# A nanobody against the flagellar protein FliW: mutant by mutant

The target is FliW, a flagellar biosynthesis protein from Arcobacteraceae; the chain modelled here may be one domain of it. The binder is a nanobody of 114 residues. Structures and outcomes alike are computed: the verdicts below come from predicted interface scores, and nobody has measured an affinity.

Target sequence: MYKIELPLLGFEDIKELEIKSLDENFLTIELNNNKNLNINLVNIDYFKKDTFNFDISDDILERMQIKNRDDFKIFFTVVMQKPIEDSIVNLAAPILINEKEKLIGQYVIKNRIPKLLTTLNQNSI

Starting binder sequence: DVQLQESGGGLVQAGGSLRLSCAASGSISDFYIMGWWRQAPGKEREFVARITDSGNTRLADSVKGRFTISIDSAENTLALQMNRLKPEDTAVYYCFALGLPLYWGQGTQVTVSS

Here is the predicted structure of the unmutated complex.
Amino acid sequence: MYKIELPLLGFEDIKELEIKSLDENFLTIELNNNKNLNINLVNIDYFKKDTFNFDISDDILERMQIKNRDDFKIFFTVVMQKPIEDSIVNLAAPILINEKEKLIGQYVIKNRIPKLLTTLNQNSI
Amino acid sequence: DVQLQESGGGLVQAGGSLRLSCAASGSISDFYIMGWWRQAPGKEREFVARITDSGNTRLADSVKGRFTISIDSAENTLALQMNRLKPEDTAVYYCFALGLPLYWGQGTQVTVSS
């Protein structure tokens, strides 16, 4: 059971959730113990190193109890498509997960980023 | 409401082979990711292998070179070929399939005797 420290967009009333790992890169989030309310996530490490860079403010790092890079993982929400490589990835509001402390949060990027959406194979949308 | 059913488990001597199958009640072509996790008694669940709808595979380091994951679209099954089995591979093996939502099988026991 993970505590939500930064509200999930569209699900701001939910305070806790379960995470189901598929492999090291893909997760599914189960909301309100309702298996029909799922959000799929992809790890930033699925993409080539340094493909997506953004800053996380100090207050967000503190709320998520993050002191260094090893304290958390960064995920993006993904809408599954067929084939899976055409799945749509939201780059504007990544999910931060602190596995040690069981904390999760959605961080809306405030800095300008080159692209708001991509696909898993990084085709232009 | 998809049902997943594993088969092919059993008792095998170390060094032997088993082939696990996972049958789906719906079309296997409807899933994005399918795979296997395992759980030994008293241990946490452990990732084994997964395959995507485009055929991309990933295996845990502990089983690379010994296990192969595949989809048989004609039989509508996911398979896990397990070769050179070790006592450490003893576990209940669960298949999973990510559609809308994530589905899990009931598990099949694999026991590897020394």

Numbering runs sequentially along each chain, not by an antibody scheme.

In the starting model, CDR1 lies along the target loop from Met80 to Lys82, with Ile33 reaching Phe26 and Ile84. CDR2 spans two acidic patches: Arg50 and Arg58 pair with target Asp23 and Glu24, while Asp53 and Ser54 face Lys82, Ile84 and Glu85. CDR3 places Phe96, Leu98 and Leu102 around target Leu22, beside the framework residue Trp37. Each mutant below is compared with the incumbent, the best design so far.

## 1. Leucine 102 to phenylalanine

Leu102, in CDR3, packs against target Lys20, Leu22 and Thr28. With phenylalanine introduced, the predicted affinity of the binder for the target falls sharply, and the incumbent stays. The model gives no reliable placement for the new side chain, so its contacts cannot be read. Phenylalanine is just as greasy, so the likely problem is its different shape.

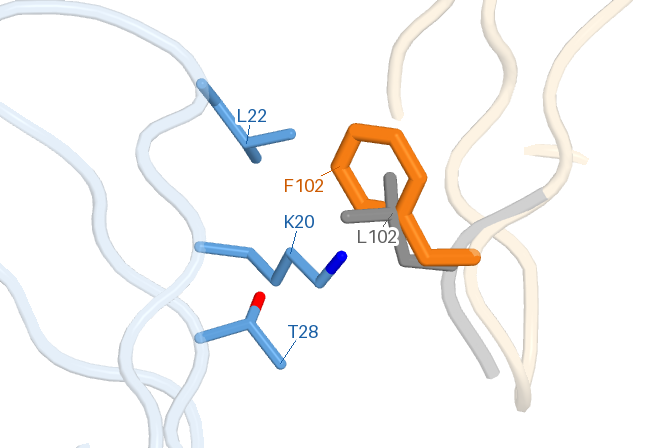
Leucine 102 to phenylalanine, with target Lys20, Leu22 and Thr28; the old side chain is gray, the new one orange and the target's residues blue. Dashes in these pictures mark polar contacts in a single prediction; the text goes by what most predictions agree on, which may be fewer bonds.

## 2. Serine 54 to alanine

Ser54, in CDR2, hydrogen-bonds to the side chain of target Glu85. In simulations of the complex, the alanine variant binds far less favorably than the incumbent, which is kept. No trustworthy pose comes with it. Alanine lacks the hydroxyl, so its side chain cannot make that hydrogen bond, and this loss probably matters.

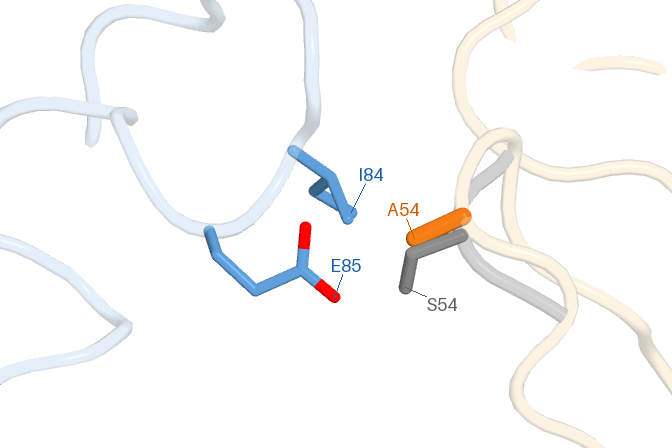
Serine 54 to alanine, with target Ile84 and Glu85.

## 3. Leucine 102 to tyrosine

The same CDR3 leucine, still packed on Lys20, Leu22 and Thr28, now gives way to a ring with a hydroxyl. The change is predicted to hurt binding badly, and Leu102 remains. Again the interface is not modelled with confidence. Tyrosine differs from leucine in both shape and polarity, and either may spoil the fit in this mostly hydrophobic contact.

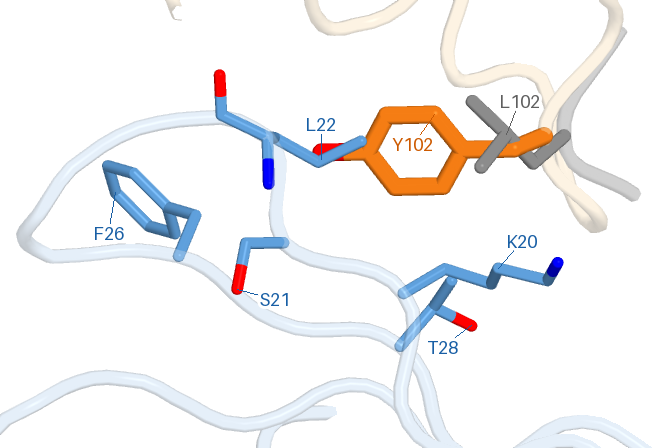
Leucine 102 to tyrosine, laid onto the earlier design's pose, with target Lys20, Ser21, Leu22, Phe26 and Thr28.

## 4. Leucine 98 to tyrosine

Leu98, also in CDR3, packs on target Leu22 and Asn40. With tyrosine in its place, the expected affinity drops by a large margin, so the substitution is not carried forward. The model does not settle on a dependable arrangement. Tyrosine is bigger and more polar than leucine, and probably does not suit the space beside Leu22.

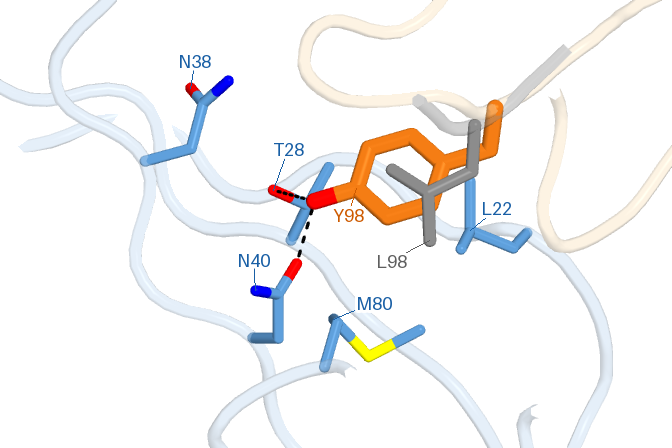
Leucine 98 to tyrosine, with target Leu22, Thr28, Asn38, Asn40 and Met80.

## 5. Leucine 102 to isoleucine

Isoleucine has the same atoms as leucine, branched differently, and it replaces the side chain that touches Lys20, Leu22 and Thr28. In simulations, this variant binds far less favorably than the incumbent, which again stands. Its contacts cannot be read with any certainty. Since size and greasiness are nearly unchanged, the shape of leucine itself seems to count here.

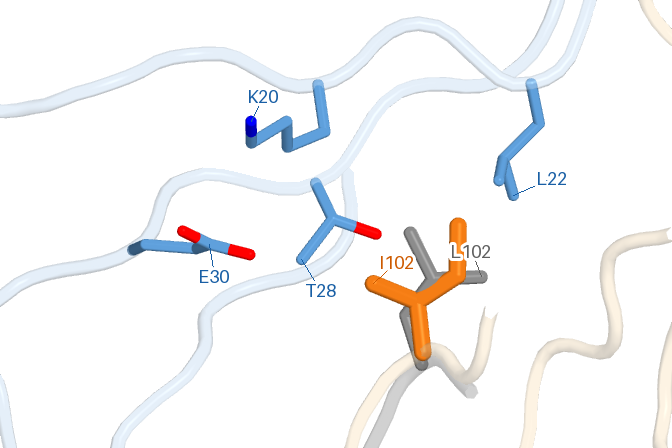
Leucine 102 to isoleucine, with target Lys20, Leu22, Thr28 and Glu30.

## 6. Proline 101 to leucine

Pro101 sits near the end of CDR3 and makes only marginal contact with target Lys35 and Asn38. The substitution is predicted to help binding, and Leu101 joins the incumbent. The new side chain packs on Asn36 and Asn38. Leucine is longer and more flexible than proline, which likely lets it cover more of this edge.

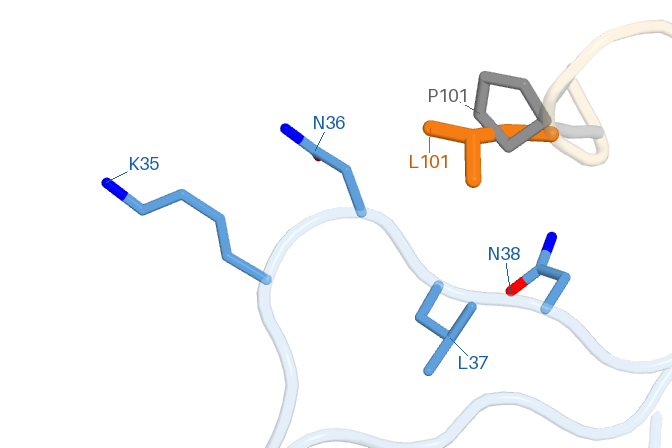
Proline 101 to leucine, with target Lys35, Asn36, Leu37 and Asn38.

## 7. Arginine 58 to lysine

Arg58, in CDR2, packs on target Glu24 and forms a salt bridge with it. With lysine introduced, the predicted affinity holds about steady; the incumbent keeps its arginine. Lys58 retains both the packing and the salt bridge. A positive charge appears to be what Glu24 asks for, and either residue supplies it.

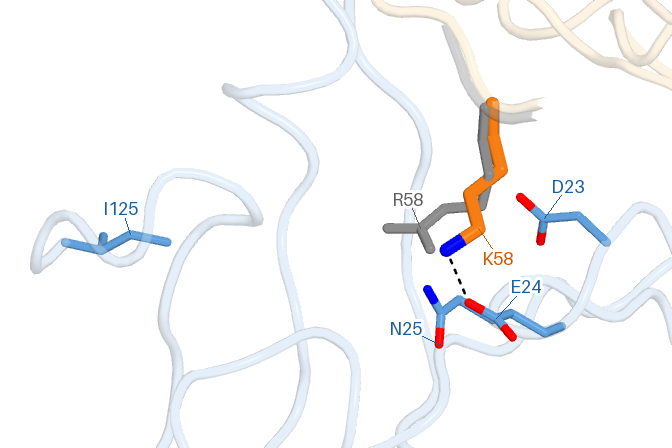
Arginine 58 to lysine, with target Asp23, Glu24, Asn25 and Ile125.

## 8. Aspartate 53 to leucine

Asp53, in CDR2, does several jobs: a salt bridge with Lys82, packing on Pro83 and Ile84, and a side-chain hydrogen bond to the backbone of Ile84. It also sits near the like charge of Glu85. In simulations, the leucine variant binds far less favorably than the incumbent, and Asp53 stays. No firm pose emerges. Leucine can make neither the salt bridge nor the hydrogen bond, and relief from Glu85 evidently does not compensate.

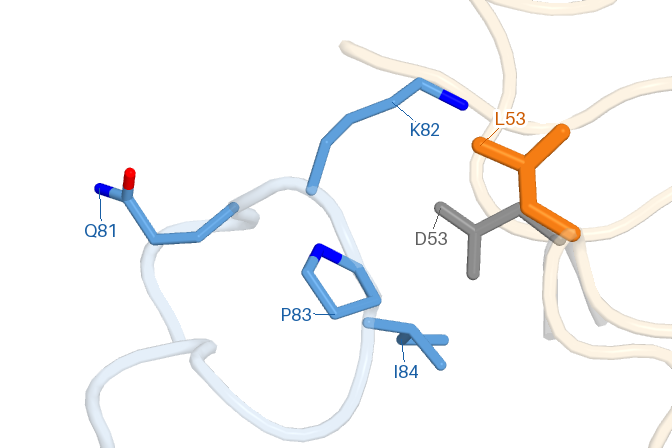
Aspartate 53 to leucine, laid onto the earlier design's pose, with target Gln81, Lys82, Pro83 and Ile84.

## 9. Serine 29 to tryptophan, with isoleucine 33 to phenylalanine

Both residues are in CDR1. Ser29 bonds to Lys82 through its backbone, and Ile33 packs on Leu22, Phe26 and Ile84. Together, the two substitutions are predicted to hurt binding, and neither is kept. Trp29 keeps the backbone bond. Phe33 still reaches Phe26 and Ile84 but loses Leu22, as does the binder's Trp37. The lost packing on Leu22 may explain the result, though the pair cannot be separated.

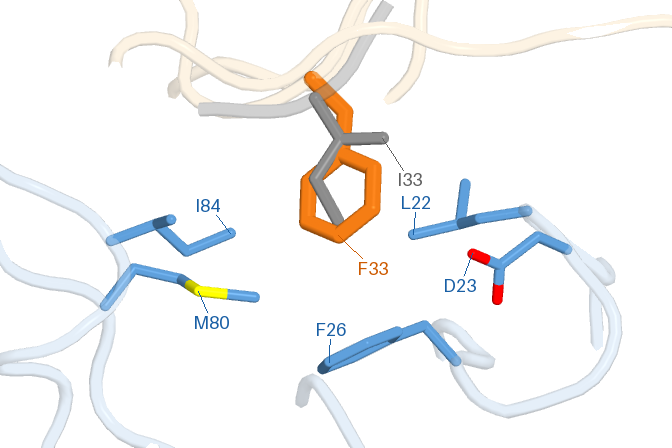
Isoleucine 33 to phenylalanine, with target Leu22, Asp23, Phe26, Met80 and Ile84.

## 10. Serine 29 to asparagine, with leucine 100 to aspartate

Ser29 again offers its backbone bond to Lys82, while Leu100, in CDR3, only grazes target Asn38. With both substitutions introduced, the predicted affinity rises, and both enter the incumbent. Asn29 keeps the backbone bond, and Asp100 has no lasting contact with the target. The contacts do not explain the gain, nor show which substitution brings it.

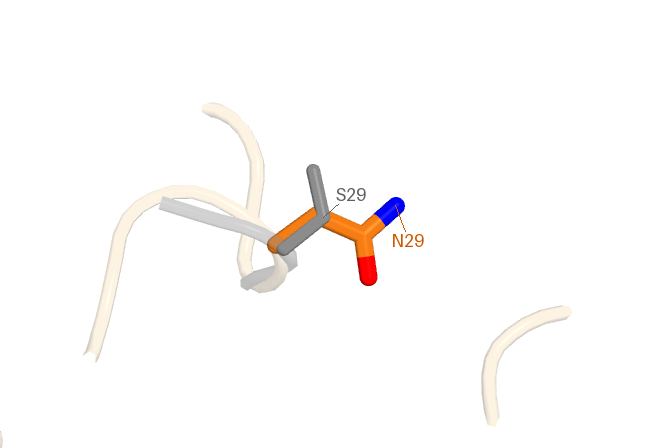
Serine 29 to asparagine, where no target residue is close enough to be drawn.

## 11. Tyrosine 32 to glutamate

Tyr32, in CDR1, lies against target Met80, Gln81 and Lys82. In simulations, the glutamate variant binds far less favorably than the incumbent, so the tyrosine stays. Glu32 gains a salt bridge with Lys82 and still packs on Met80 and Lys82, but the pose shifts and Asp53 loses its own salt bridge with Lys82. The new charge probably competes for a lysine already in use, at the cost of an aromatic surface.

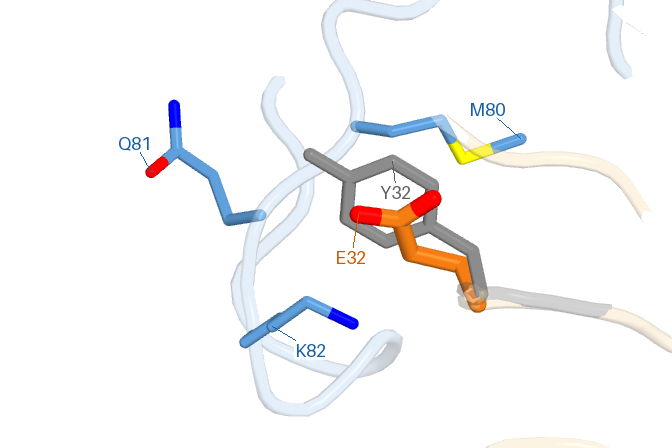
Tyrosine 32 to glutamate, with target Met80, Gln81 and Lys82.

## 12. Threonine 52 to phenylalanine

Thr52, in CDR2, packs on target Ile84 alone. The change is predicted to help binding, and Phe52 is carried forward. It packs on both Phe26 and Ile84. Tyr32 also gains contact with Ile84, while Asp53 gives up its packing there. A large aromatic ring likely suits this hydrophobic pair better than small, polar threonine.

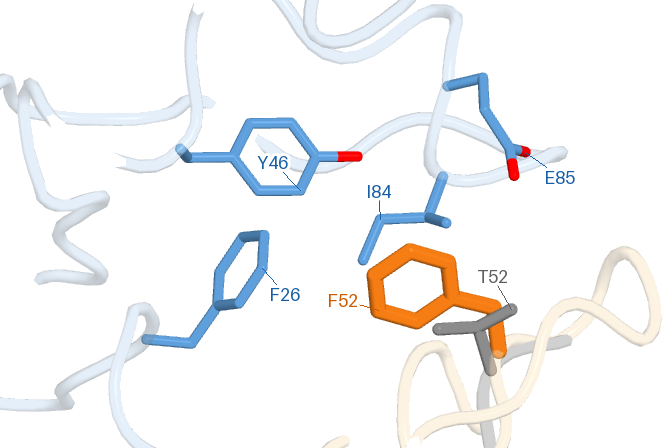
Threonine 52 to phenylalanine, with target Phe26, Tyr46, Ile84 and Glu85.

## 13. Arginine 50 to histidine

Arg50, in CDR2, packs on target Asp23 and forms a salt bridge with it. With histidine introduced, the predicted affinity falls, and the arginine is retained. His50 makes only a hydrogen bond to Asp23. Around it, Arg58 picks up a salt bridge with Asp23 but loses its packing on Glu24, Ile33 gains Leu22, Asn56 bonds to Glu85, and Trp37 loses Ser21. Histidine is shorter and carries little positive charge at neutral pH, which probably makes it a weaker partner for Asp23.

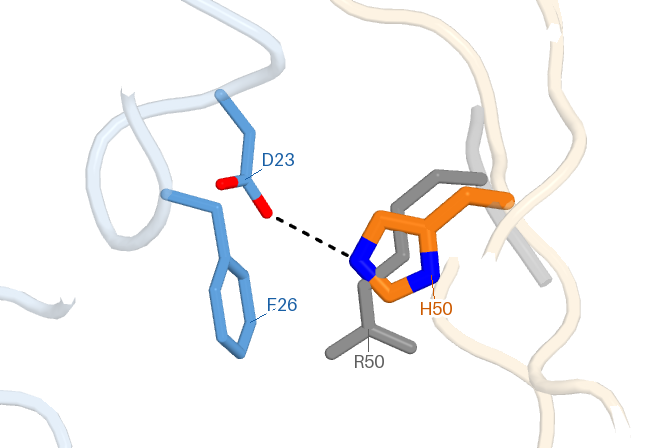
Arginine 50 to histidine, with target Asp23 and Phe26.

## 14. Phenylalanine 31 to methionine

Phe31, in CDR1, holds Lys82 through a backbone hydrogen bond; its side chain has no listed contact. In simulations, the methionine variant binds about as favorably as the incumbent, which is left unchanged. Met31 keeps the backbone bond. That is what one would expect if the side chain contributes little directly.

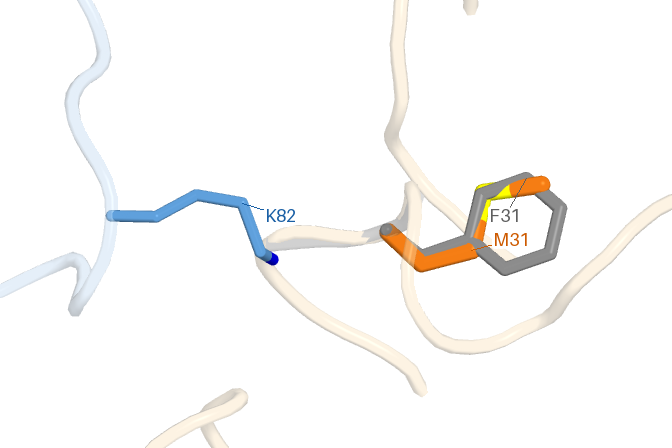
Phenylalanine 31 to methionine, with target Lys82.

## 15. Phenylalanine 31 to isoleucine

The same backbone bond to Lys82 is at stake as isoleucine replaces Phe31. The change is predicted to hurt binding, and Phe31 stays. Ile31 preserves its own bond, and Phe47 and Leu101 gain packing on Leu22 and Leu37, but neighboring Asn29 loses its backbone bond to Lys82. That loss may be the cause; the contacts do not say why isoleucine brings it and methionine does not.

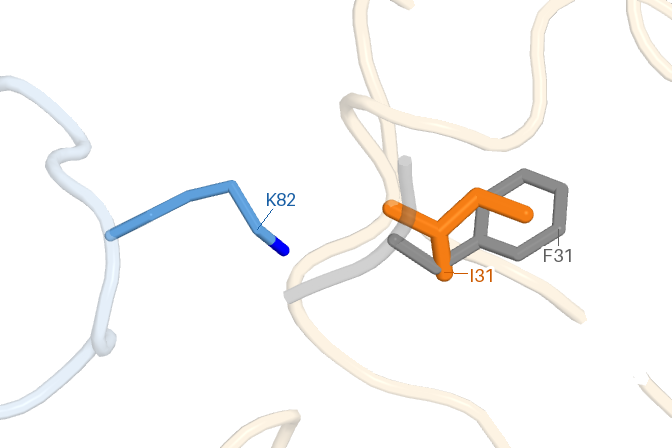
Phenylalanine 31 to isoleucine, with target Lys82.

## 16. Phenylalanine 52 to aspartate, with leucine 101 to proline

Phe52 packs on target Phe26 and Ile84, and Leu101 on Asn36; the second substitution restores the starting proline. With both introduced, the predicted affinity falls steeply, and neither is kept. Asp52 touches only Ile84, and Pro101 moves to Asn38. Trp37 loses Ser21 and Leu22, and Tyr32 loses Ile84, despite small gains by Ile33, Arg50 and Asp53. A charged side chain probably suits the greasy Phe26 and Ile84 poorly, but the pair does not isolate its share.

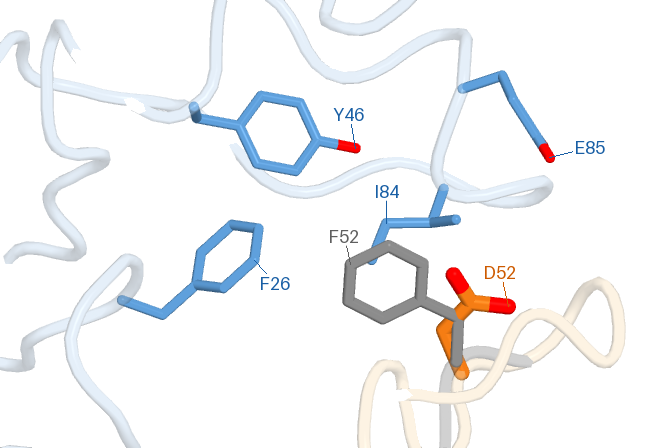
Phenylalanine 52 to aspartate, with target Phe26, Tyr46, Ile84 and Glu85.

## The final design

The overall best is the incumbent from mutant 12. It carries asparagine 29, phenylalanine 52, aspartate 100 and leucine 101, and is predicted to bind far better than the starting design.

Final binder sequence: DVQLQESGGGLVQAGGSLRLSCAASGSINDFYIMGWWRQAPGKEREFVARIFDSGNTRLADSVKGRFTISIDSAENTLALQMNRLKPEDTAVYYCFALGDLLYWGQGTQVTVSS

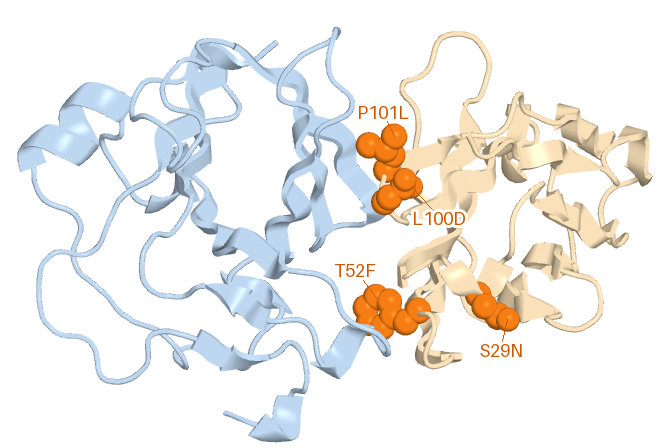
The whole final complex, with the target pale blue, the binder pale orange, and the side chains that differ from the start as orange spheres.

## What this target wants from a binder

The predictions favor a hydrophobic core around target Leu22, flanked by well-matched charges. Position 102 wants leucine specifically: phenylalanine, tyrosine and isoleucine all fare far worse. Position 98 favors leucine over tyrosine. Position 52 favors a large aromatic over threonine, to cover Phe26 and Ile84; aspartate there looks unwise, though it was tried only alongside proline 101. Leucine is favored over proline at 101.

Among the polar contacts, position 53 wants its acid for Lys82 and the backbone of Ile84, and position 54 wants a hydroxyl for Glu85. Position 58 needs a positive charge, from arginine or lysine, while position 50 favors arginine over histidine opposite Asp23. Position 32 favors tyrosine; a second acid there disturbs the pairing between Asp53 and Lys82. Position 31 accepts phenylalanine or methionine but not isoleucine.

Some lessons stay open. Asparagine 29 and aspartate 100 help as a pair, for no visible reason, and phenylalanine 33 was tried only with tryptophan 29. Trp37, Phe47 and Phe96 also line the interface, but were never varied. In general, the predictions advise against reshaping the leucine contacts or removing a polar group that already has a partner.